Nanobody variants against UPF0225 protein FHX52_1342

Target, FHX52_1342 from Actinomycetes: MTLGGGSRVVPEGELCPCDSTLPYAACCGPLVAGERLASTAEQLMRSRYTAYAVGEALHGWRTWHPATRPERVTPDPATTWTGLTVLRVEGGGEDDETGVVEFVARWREPSAGRGARTGELHEVSRFGRRAGRWLYVDGDVG

Starting nanobody: QVQLQESGGGLVQAGGSLRLSCAASGSILSYPEKGWYRQAPGKQREFVAISLGMVILYAGSVKGRFTISRDNAKNTVYLQMNSLEPEDTAVYYCNVKRFSDEYWGQGTQVTVSA

Predicted structure:
């Protein structure tokens, strides 16, 4: 994997890609930059979505539980992520050790010889706390 | 049900390249998880490259040498393999998955000679 062309600088004041309705700098920005740790599994999940949407694969890799972490993670270069809806949160609070966040991420892809295709990714993601940090463990995608 | 057919395997010298194709009988857009595994003689099947939702994952052993891609209009998944080494010799399998629904191809042989 190379760190080319896929990373995107988020303009100051722009709303967070995770659709929280907060500015990026007050939402996922500090987490993606590594300046703060997520307080909840949902906050981590939103920051991981945002990181992948802006091409910051390092945040995704760093927040992956070591027991399940792949050696290399790259954002899919063919896909533009266009929105996020969190459907369900189980556990994952500030005092919890595990959590589940179910969400739908919306995407768009250009297709050769045709207009853009759109769709949804449905994921049930599992999170665990290790040494005080929330980490992504694994998930079921559909 | 989806049927998967791999092609593009063969014999190649070390340092060479191959591109594997996996043609699906239905839309690969229905299967957000799709990828390639391989199995060398006498070894367990191992992960090579997976497109998994928002990300693409690669095994450490193939880092930088292999690239997964897809052509949704052709319902085909590809594995571009560059700088091949004899240790890459294996049967390569295509896999697609949506939640608990999982399908495998029958495999294509890749043999890399010294």
């Amino acid at each position: 994997m190379t760190l080319g062309g896929g990373s995107r600088v988020v303009p100051e004041g722009e709303l967070c890609p995770c659709d929280s309705t907060l500015p990026y700098a007050a939402c996922c920005g500090p987490l993606v930059a590594g300046e703060r740790l997520a307080s909840t599994a949902e906050q981590l999940m939103r920051s991981r979505y945002t990181a992948y949407a802006v091409g910051e694969a390092l945040h995704g890799w760093r927040t992956w539980h070591p027991a399940t972490r792949p050696e290399r993670v790259t954002p899919d270069p063919a896909t533009t992520w266009t929105g996020l809806t969190v459907l369900r949160v189980e556990g994952g609070g500030e005092d919890d050790e595990t959590g589940v966040v179910e969400f739908v991420a919306r995407w768009r892809e250009p297709s050769a010889g045709r207009g853009a295709r759109t769709g949804e990714l449905h994921e049930v993601s599992r999170f665990g706390r290790r040494a005080g940090r929330w980490l992504y463990v694994d998930g079921d995608v559909g | 049900q989806v049927q998967l057919q791999e092609s593009g395997g063969g014999l190649v010298q070390a340092g060479g390249s191959l591109r594997l194709s996996c043609a699906a009988s239905g839309s690969i857009l229905s299967y957000p998880e799709k990828g390639w595994y391989r199995q060398a003689p006498g070894k367990q099947r191992e992960f090579v490259a997976i497109s998994l939702g928002m990300v693409i994952l690669y095994a450490g052993s193939v880092k930088g040498r292999f690239t997964i891609s897809r052509d949704n209009a052709k319902n085909t998944v590809y594995l571009q393999m560059n700088s091949l080494e004899p240790e890459d010799t294996a049967v390569y399998y295509c896999n697609v998955k949506r939640f608990s629904d999982e399908y495998w191809g029958q495999g294509t042989q890749v043999t890399v000679s010294a």

The nanobody's CDR2 pairs backbone to backbone with the target strand carrying Arg72 and Thr74, and reaches the target aromatics Tyr49, Tyr52, Trp64 and Trp81. CDR1 lies against target Trp107 and Leu121, and CDR3 meets the target strand ending at Gly142. Numbering is sequential along each chain and follows no antibody scheme. All structures and effects here are computed, and none has been measured.

The first variant is V55Q+F99W. Binder Val55 in CDR2 rests on target Tyr52 and Val73, while Phe99 in CDR3 covers target His122 and Asp140 through Gly142. The pair is predicted to improve binding and becomes the parent for further mutation. Gln55 adds a hydrogen bond to target Tyr52 and contact with Trp64. Trp99 keeps a backbone hydrogen bond to target Val141, and its larger ring also reaches Val124. Either mutation could account for the gain.

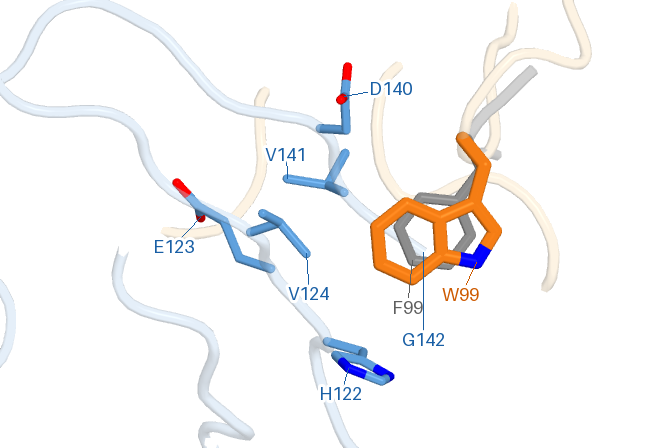
F99W near target His122, Val124 and Val141, with the old side chain gray, the new one orange and target residues blue. Each close-up shows one of several predicted models, with close polar atoms joined by dashes; the description keeps to bonds found in a majority of the models.

L29I+P32N alters CDR1, where Leu29 touches target Trp107 and Pro32 sits against target Leu121, Val141 and Gly142. Predicted binding is about the same, and the parent stays. Ile29 adds contact with target Arg117. Asn32 hydrogen bonds to the backbone of target Glu120 and Gly142 but leaves Val141, so gains and losses may cancel.

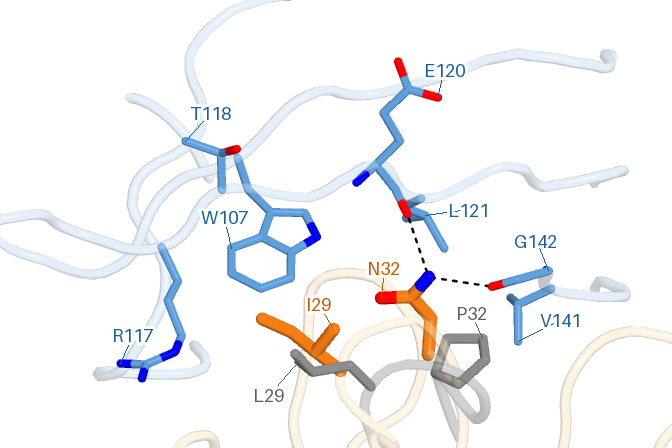
L29I+P32N near target Trp107, Arg117, Glu120, Leu121 and Gly142.

In M54Y+Y58K, binder Met54 starts among target Tyr49, Tyr52 and Trp81, and binder Tyr58 lies along target Arg72. The variant is predicted to be harmful and is dropped. Tyr54 keeps target Trp81 but trades both tyrosines for Thr79 and Leu121, and binder Gln55 loses its hydrogen bond. Lys58 preserves the strand pairing. A rigid ring at 54 may fit the aromatic pocket less well than a flexible chain, though neither mutation is tested alone.

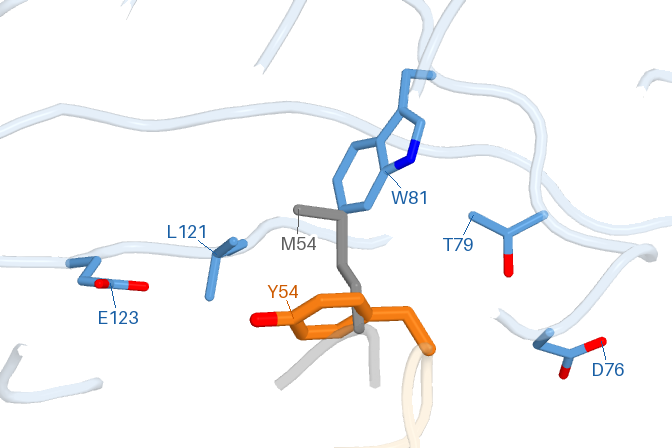
M54Y near target Asp76, Thr79, Trp81 and Leu121, with the old binder laid onto the new pose.

Q55L+W99R replaces the glutamine bonded to target Tyr52 and the tryptophan spanning target His122, Val124 and Val141. It is predicted to impair binding severely and is discarded. No reliable bound arrangement emerges, so there are no new contacts to interpret. Losing both a hydrogen bond and a broad aromatic surface is a plausible cause.

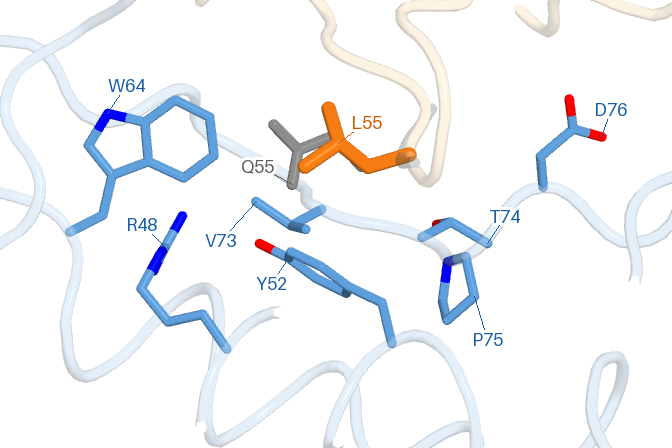
Q55L with target Tyr52, Trp64 and Val73.

P32N alone removes the proline ring from target Leu121, Val141 and Gly142. This is predicted to impair binding, so the parent keeps proline. Asn32 again bonds to the backbone of target Glu120 and Gly142, but its packing shrinks to Leu121. The new bonds probably fail to repay the lost nonpolar contact and the rigidity that proline gives a loop.

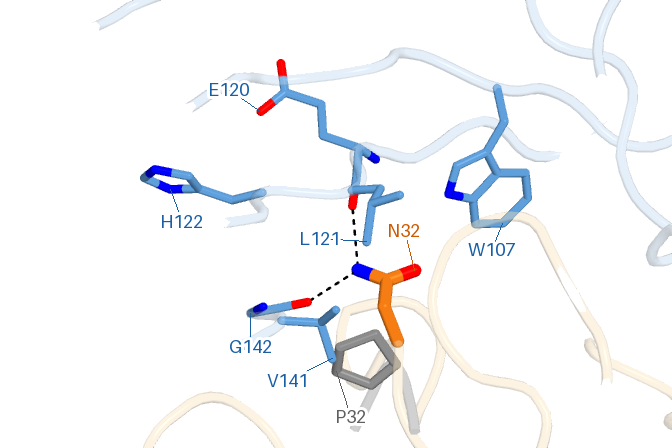
P32N near target Glu120, Leu121, Val141 and Gly142.

L29I alone moves the branch point of the binder side chain touching target Trp107. It is predicted to be harmless, with no gain, and is not kept. Ile29 touches target Trp107 and Arg117, suggesting that either aliphatic shape serves. The contacts do not explain why P32N is tolerated alongside it.

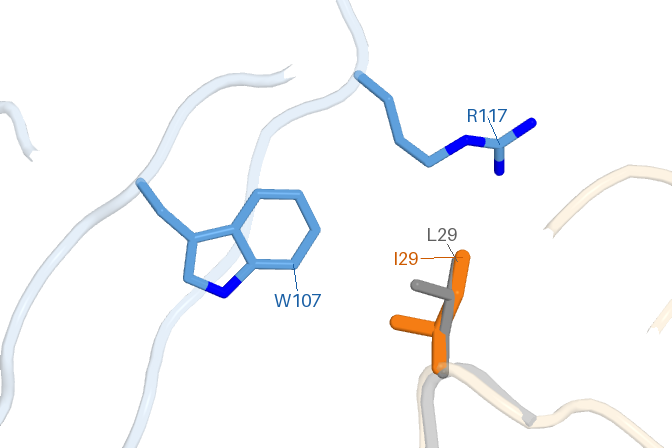
L29I beside target Trp107 and Arg117.

P32L+W99N changes two binder residues that both lean on target Val141 and Gly142. The prediction is that this is very harmful, and the parent stands. The complex cannot be modelled with confidence. Asparagine has far less surface than tryptophan and leucine lacks proline's constraint, so the hold on this strand may loosen from both loops.

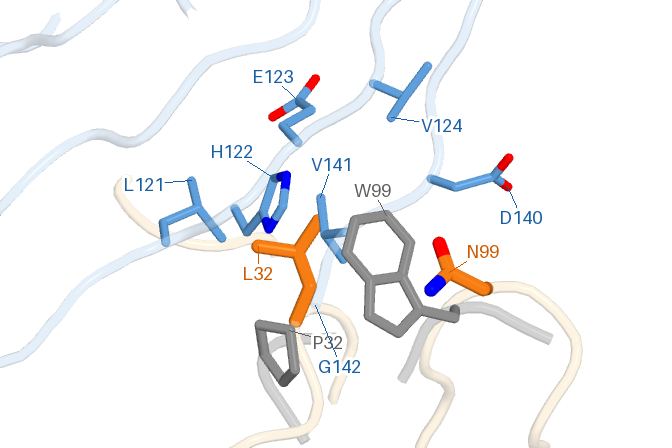
P32L+W99N laid onto the parent's pose, near target Leu121, His122, Val124 and Val141.

S30D puts a negative charge at a CDR1 position that has no consistent contact with the target. It is predicted to be helpful and joins the parent. Asp30 makes no consistent contact either, so the interface offers no direct explanation. An effect on loop shape or longer-range electrostatics is possible.

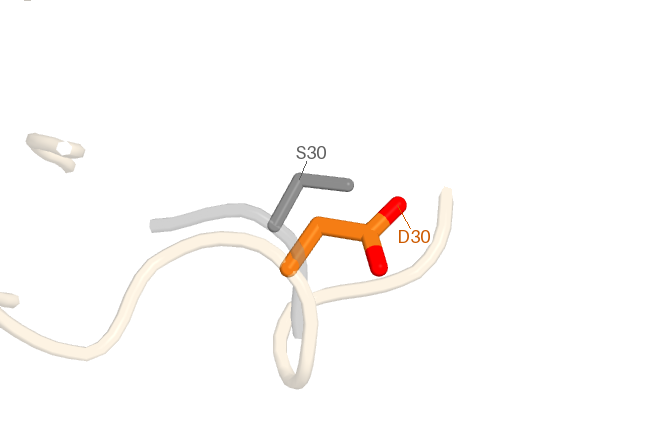
S30D, with no target residue close enough to be drawn.

I56L falls in the paired CDR2 strand, where Ile56 shares a backbone hydrogen bond with target Thr74 and touches Asp76. Predicted binding is essentially unchanged, and isoleucine stays. Leu56 makes the same contacts, as is reasonable for a side chain of equal size at a position that bonds through its backbone.

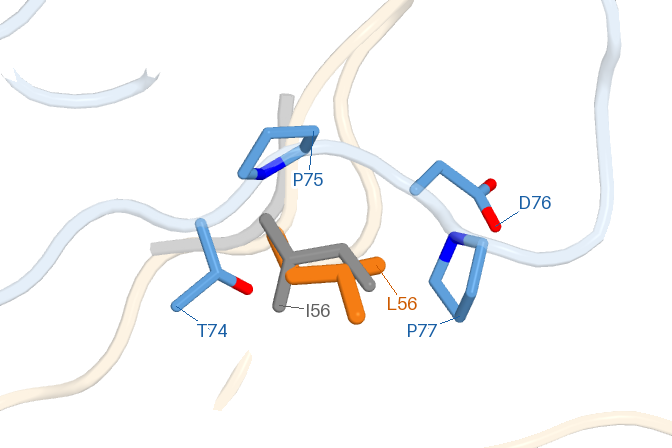
I56L beside target Thr74, Pro75, Asp76 and Pro77.

Next is L29Y+Q55L. In the current parent, Leu29 touches target Arg117, while Gln55 bonds to target Tyr52 and rests against Trp64. The pair is predicted to impair binding and is set aside. Tyr29 only grazes the arginine. Leu55 contacts target Tyr52 and Val73 without the hydrogen bond, and binder Arg70 loses its salt bridge to target Asp76. Both variants containing Q55L fare worse, which suggests the amide matters, although each carries a second mutation.

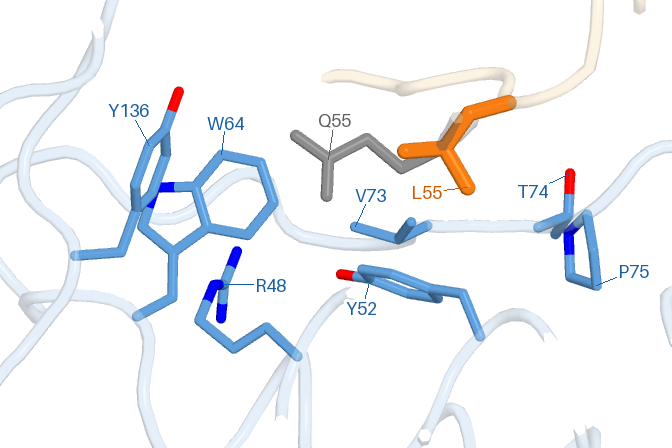
Q55L near target Arg48, Tyr52, Trp64 and Val73.

P32N returns on the parent carrying Asp30, where the proline still meets target Leu121, Val141 and Gly142. It is again predicted to be harmful and is not adopted. Asn32 makes the same hydrogen bonds and this time keeps target Val141 as well as Leu121. Loss of the valine contact is therefore unlikely to be the whole explanation, and proline's shape or rigidity may matter more.

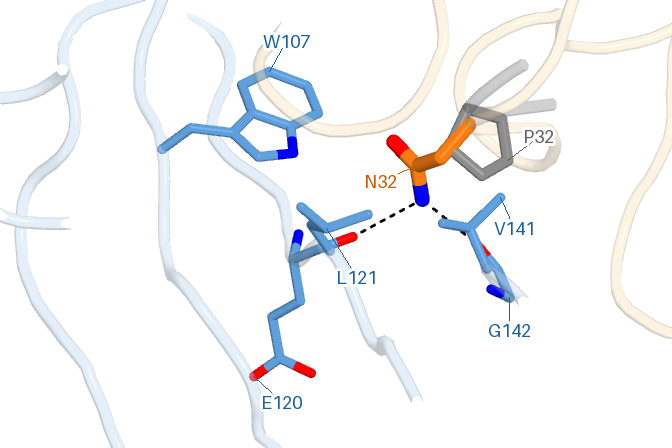
P32N with target Trp107, Glu120, Leu121, Val141 and Gly142.

P32R+E33V replaces that proline and its binder neighbor Glu33, which only brushes target Val141. The variant is predicted to impair binding, leaving the parent in place. Arg32 forms a salt bridge with target Glu109 and lies on Trp107 and Leu121, while Val33 settles against target Val141. Even a new charge pair seems not to make up for the proline, though the valine may share the blame.

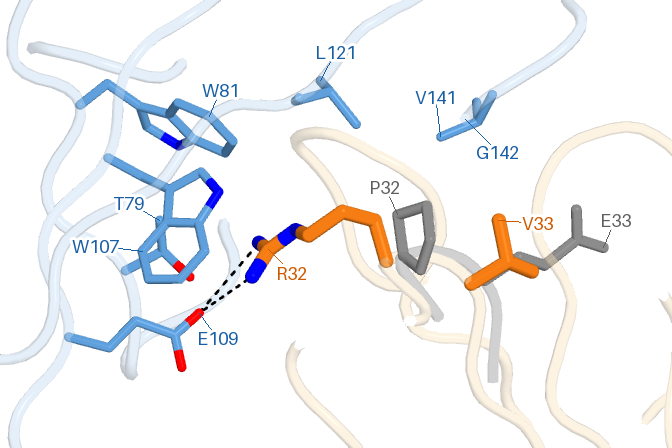
P32R+E33V near target Trp107, Glu109, Leu121 and Val141.

M54L+L57A changes the methionine among target Tyr49, Tyr52 and Trp81 and trims the leucine on target Trp64 and Pro70. Together they are predicted to improve binding, and this variant becomes the parent. Leu54 keeps its aromatic partners and adds target Phe103 and Leu121. Ala57 retains target Pro70, while binder Leu52 shifts from target Val141 to Trp64. Branched leucine may fill the pocket better, and alanine may give CDR2 room to settle, but their contributions are not separated.

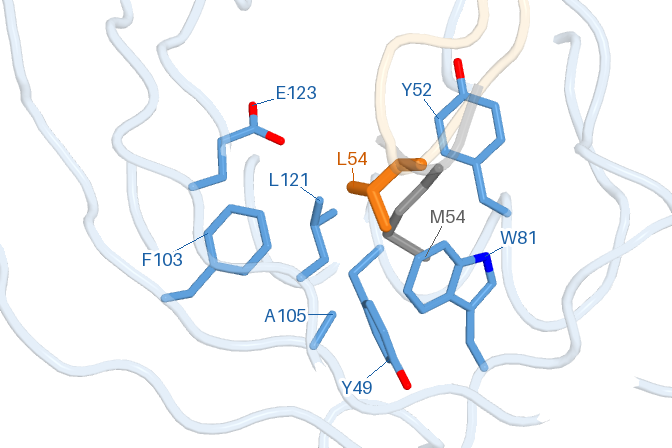
M54L among target Tyr49, Tyr52, Trp81, Phe103 and Leu121.

L29Q+I56R makes two aliphatic binder residues polar: Leu29, on target Trp107 and Arg117, and Ile56, beside target Asp76. It is predicted to be strongly harmful and is dropped. Gln29 hydrogen bonds to target Glu109 and Arg117, and Arg56 forms a salt bridge with target Asp76. However, binder positions 29, 33 and 52 lose their packing against target Trp107, Val141 and Trp64, respectively. The new polar bonds compete with water and may be worth less than that packing.

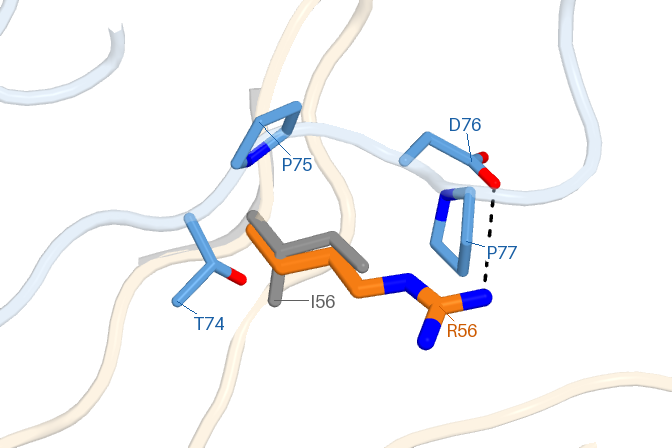
I56R beside target Thr74, Pro75, Asp76 and Pro77.

G53S+Y58L changes binder Gly53, in faint contact with target Trp81 and Leu121, and binder Tyr58, along target Arg72. This is predicted to impair binding greatly, and the parent is retained. Ser53 touches target Leu121 and Leu58 keeps the strand pairing, but binder Leu54 loses target Phe103 and framework Phe66 loses its hydrogen bond to target Arg72. Serine may distort the loop beside the pocket, or the arginine may prefer an aromatic neighbor.

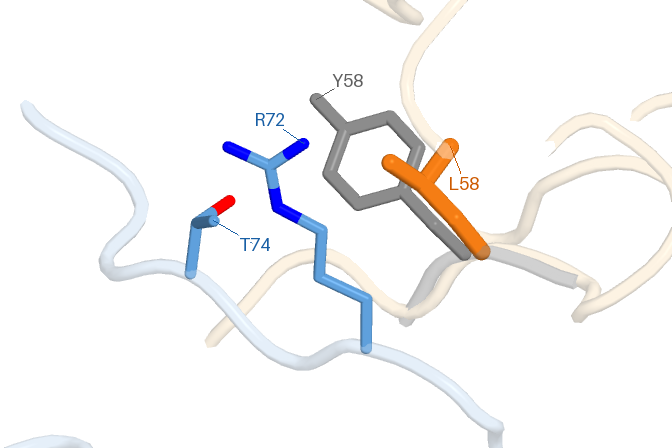
Y58L beside target Arg72 and Thr74.

The best design overall is S30D+M54L+V55Q+L57A+F99W. It is predicted to bind far better than the starting nanobody, and its interface is modelled with confidence.

Final sequence: QVQLQESGGGLVQAGGSLRLSCAASGSILDYPEKGWYRQAPGKQREFVAISLGLQIAYAGSVKGRFTISRDNAKNTVYLQMNSLEPEDTAVYYCNVKRWSDEYWGQGTQVTVSA

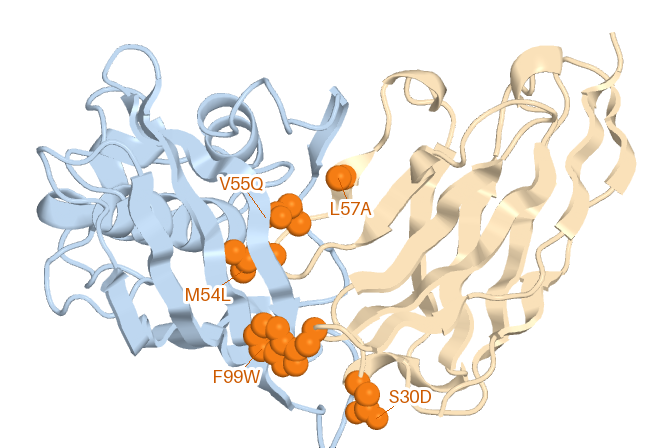
The final complex, with the target pale blue, the binder pale orange and side chains that differ from the start as orange spheres.

The predictions favor a binder that pairs its backbone at positions 56 and 58 with the target strand from Glu71 to Thr74, with framework Arg70 forming a salt bridge to target Asp76. Around that pairing, they favor leucine at 54 in the aromatic pocket, glutamine at 55 against target Tyr52 and Trp64, a small residue at 57, and tryptophan at 99 over target His122, Val124 and Val141. These four preferences all come from paired mutations. In CDR1 they favor proline at 32, leucine or isoleucine at 29 against target Trp107, and aspartate at 30 for reasons the contacts do not show.

The predictions argue against trading nonpolar packing for extra hydrogen bonds or salt bridges, most directly at binder Pro32. On the weaker evidence of paired mutations, they also discourage tyrosine at 54, leucine at 55, arginine or asparagine at 99, and replacing binder Gly53 or Tyr58.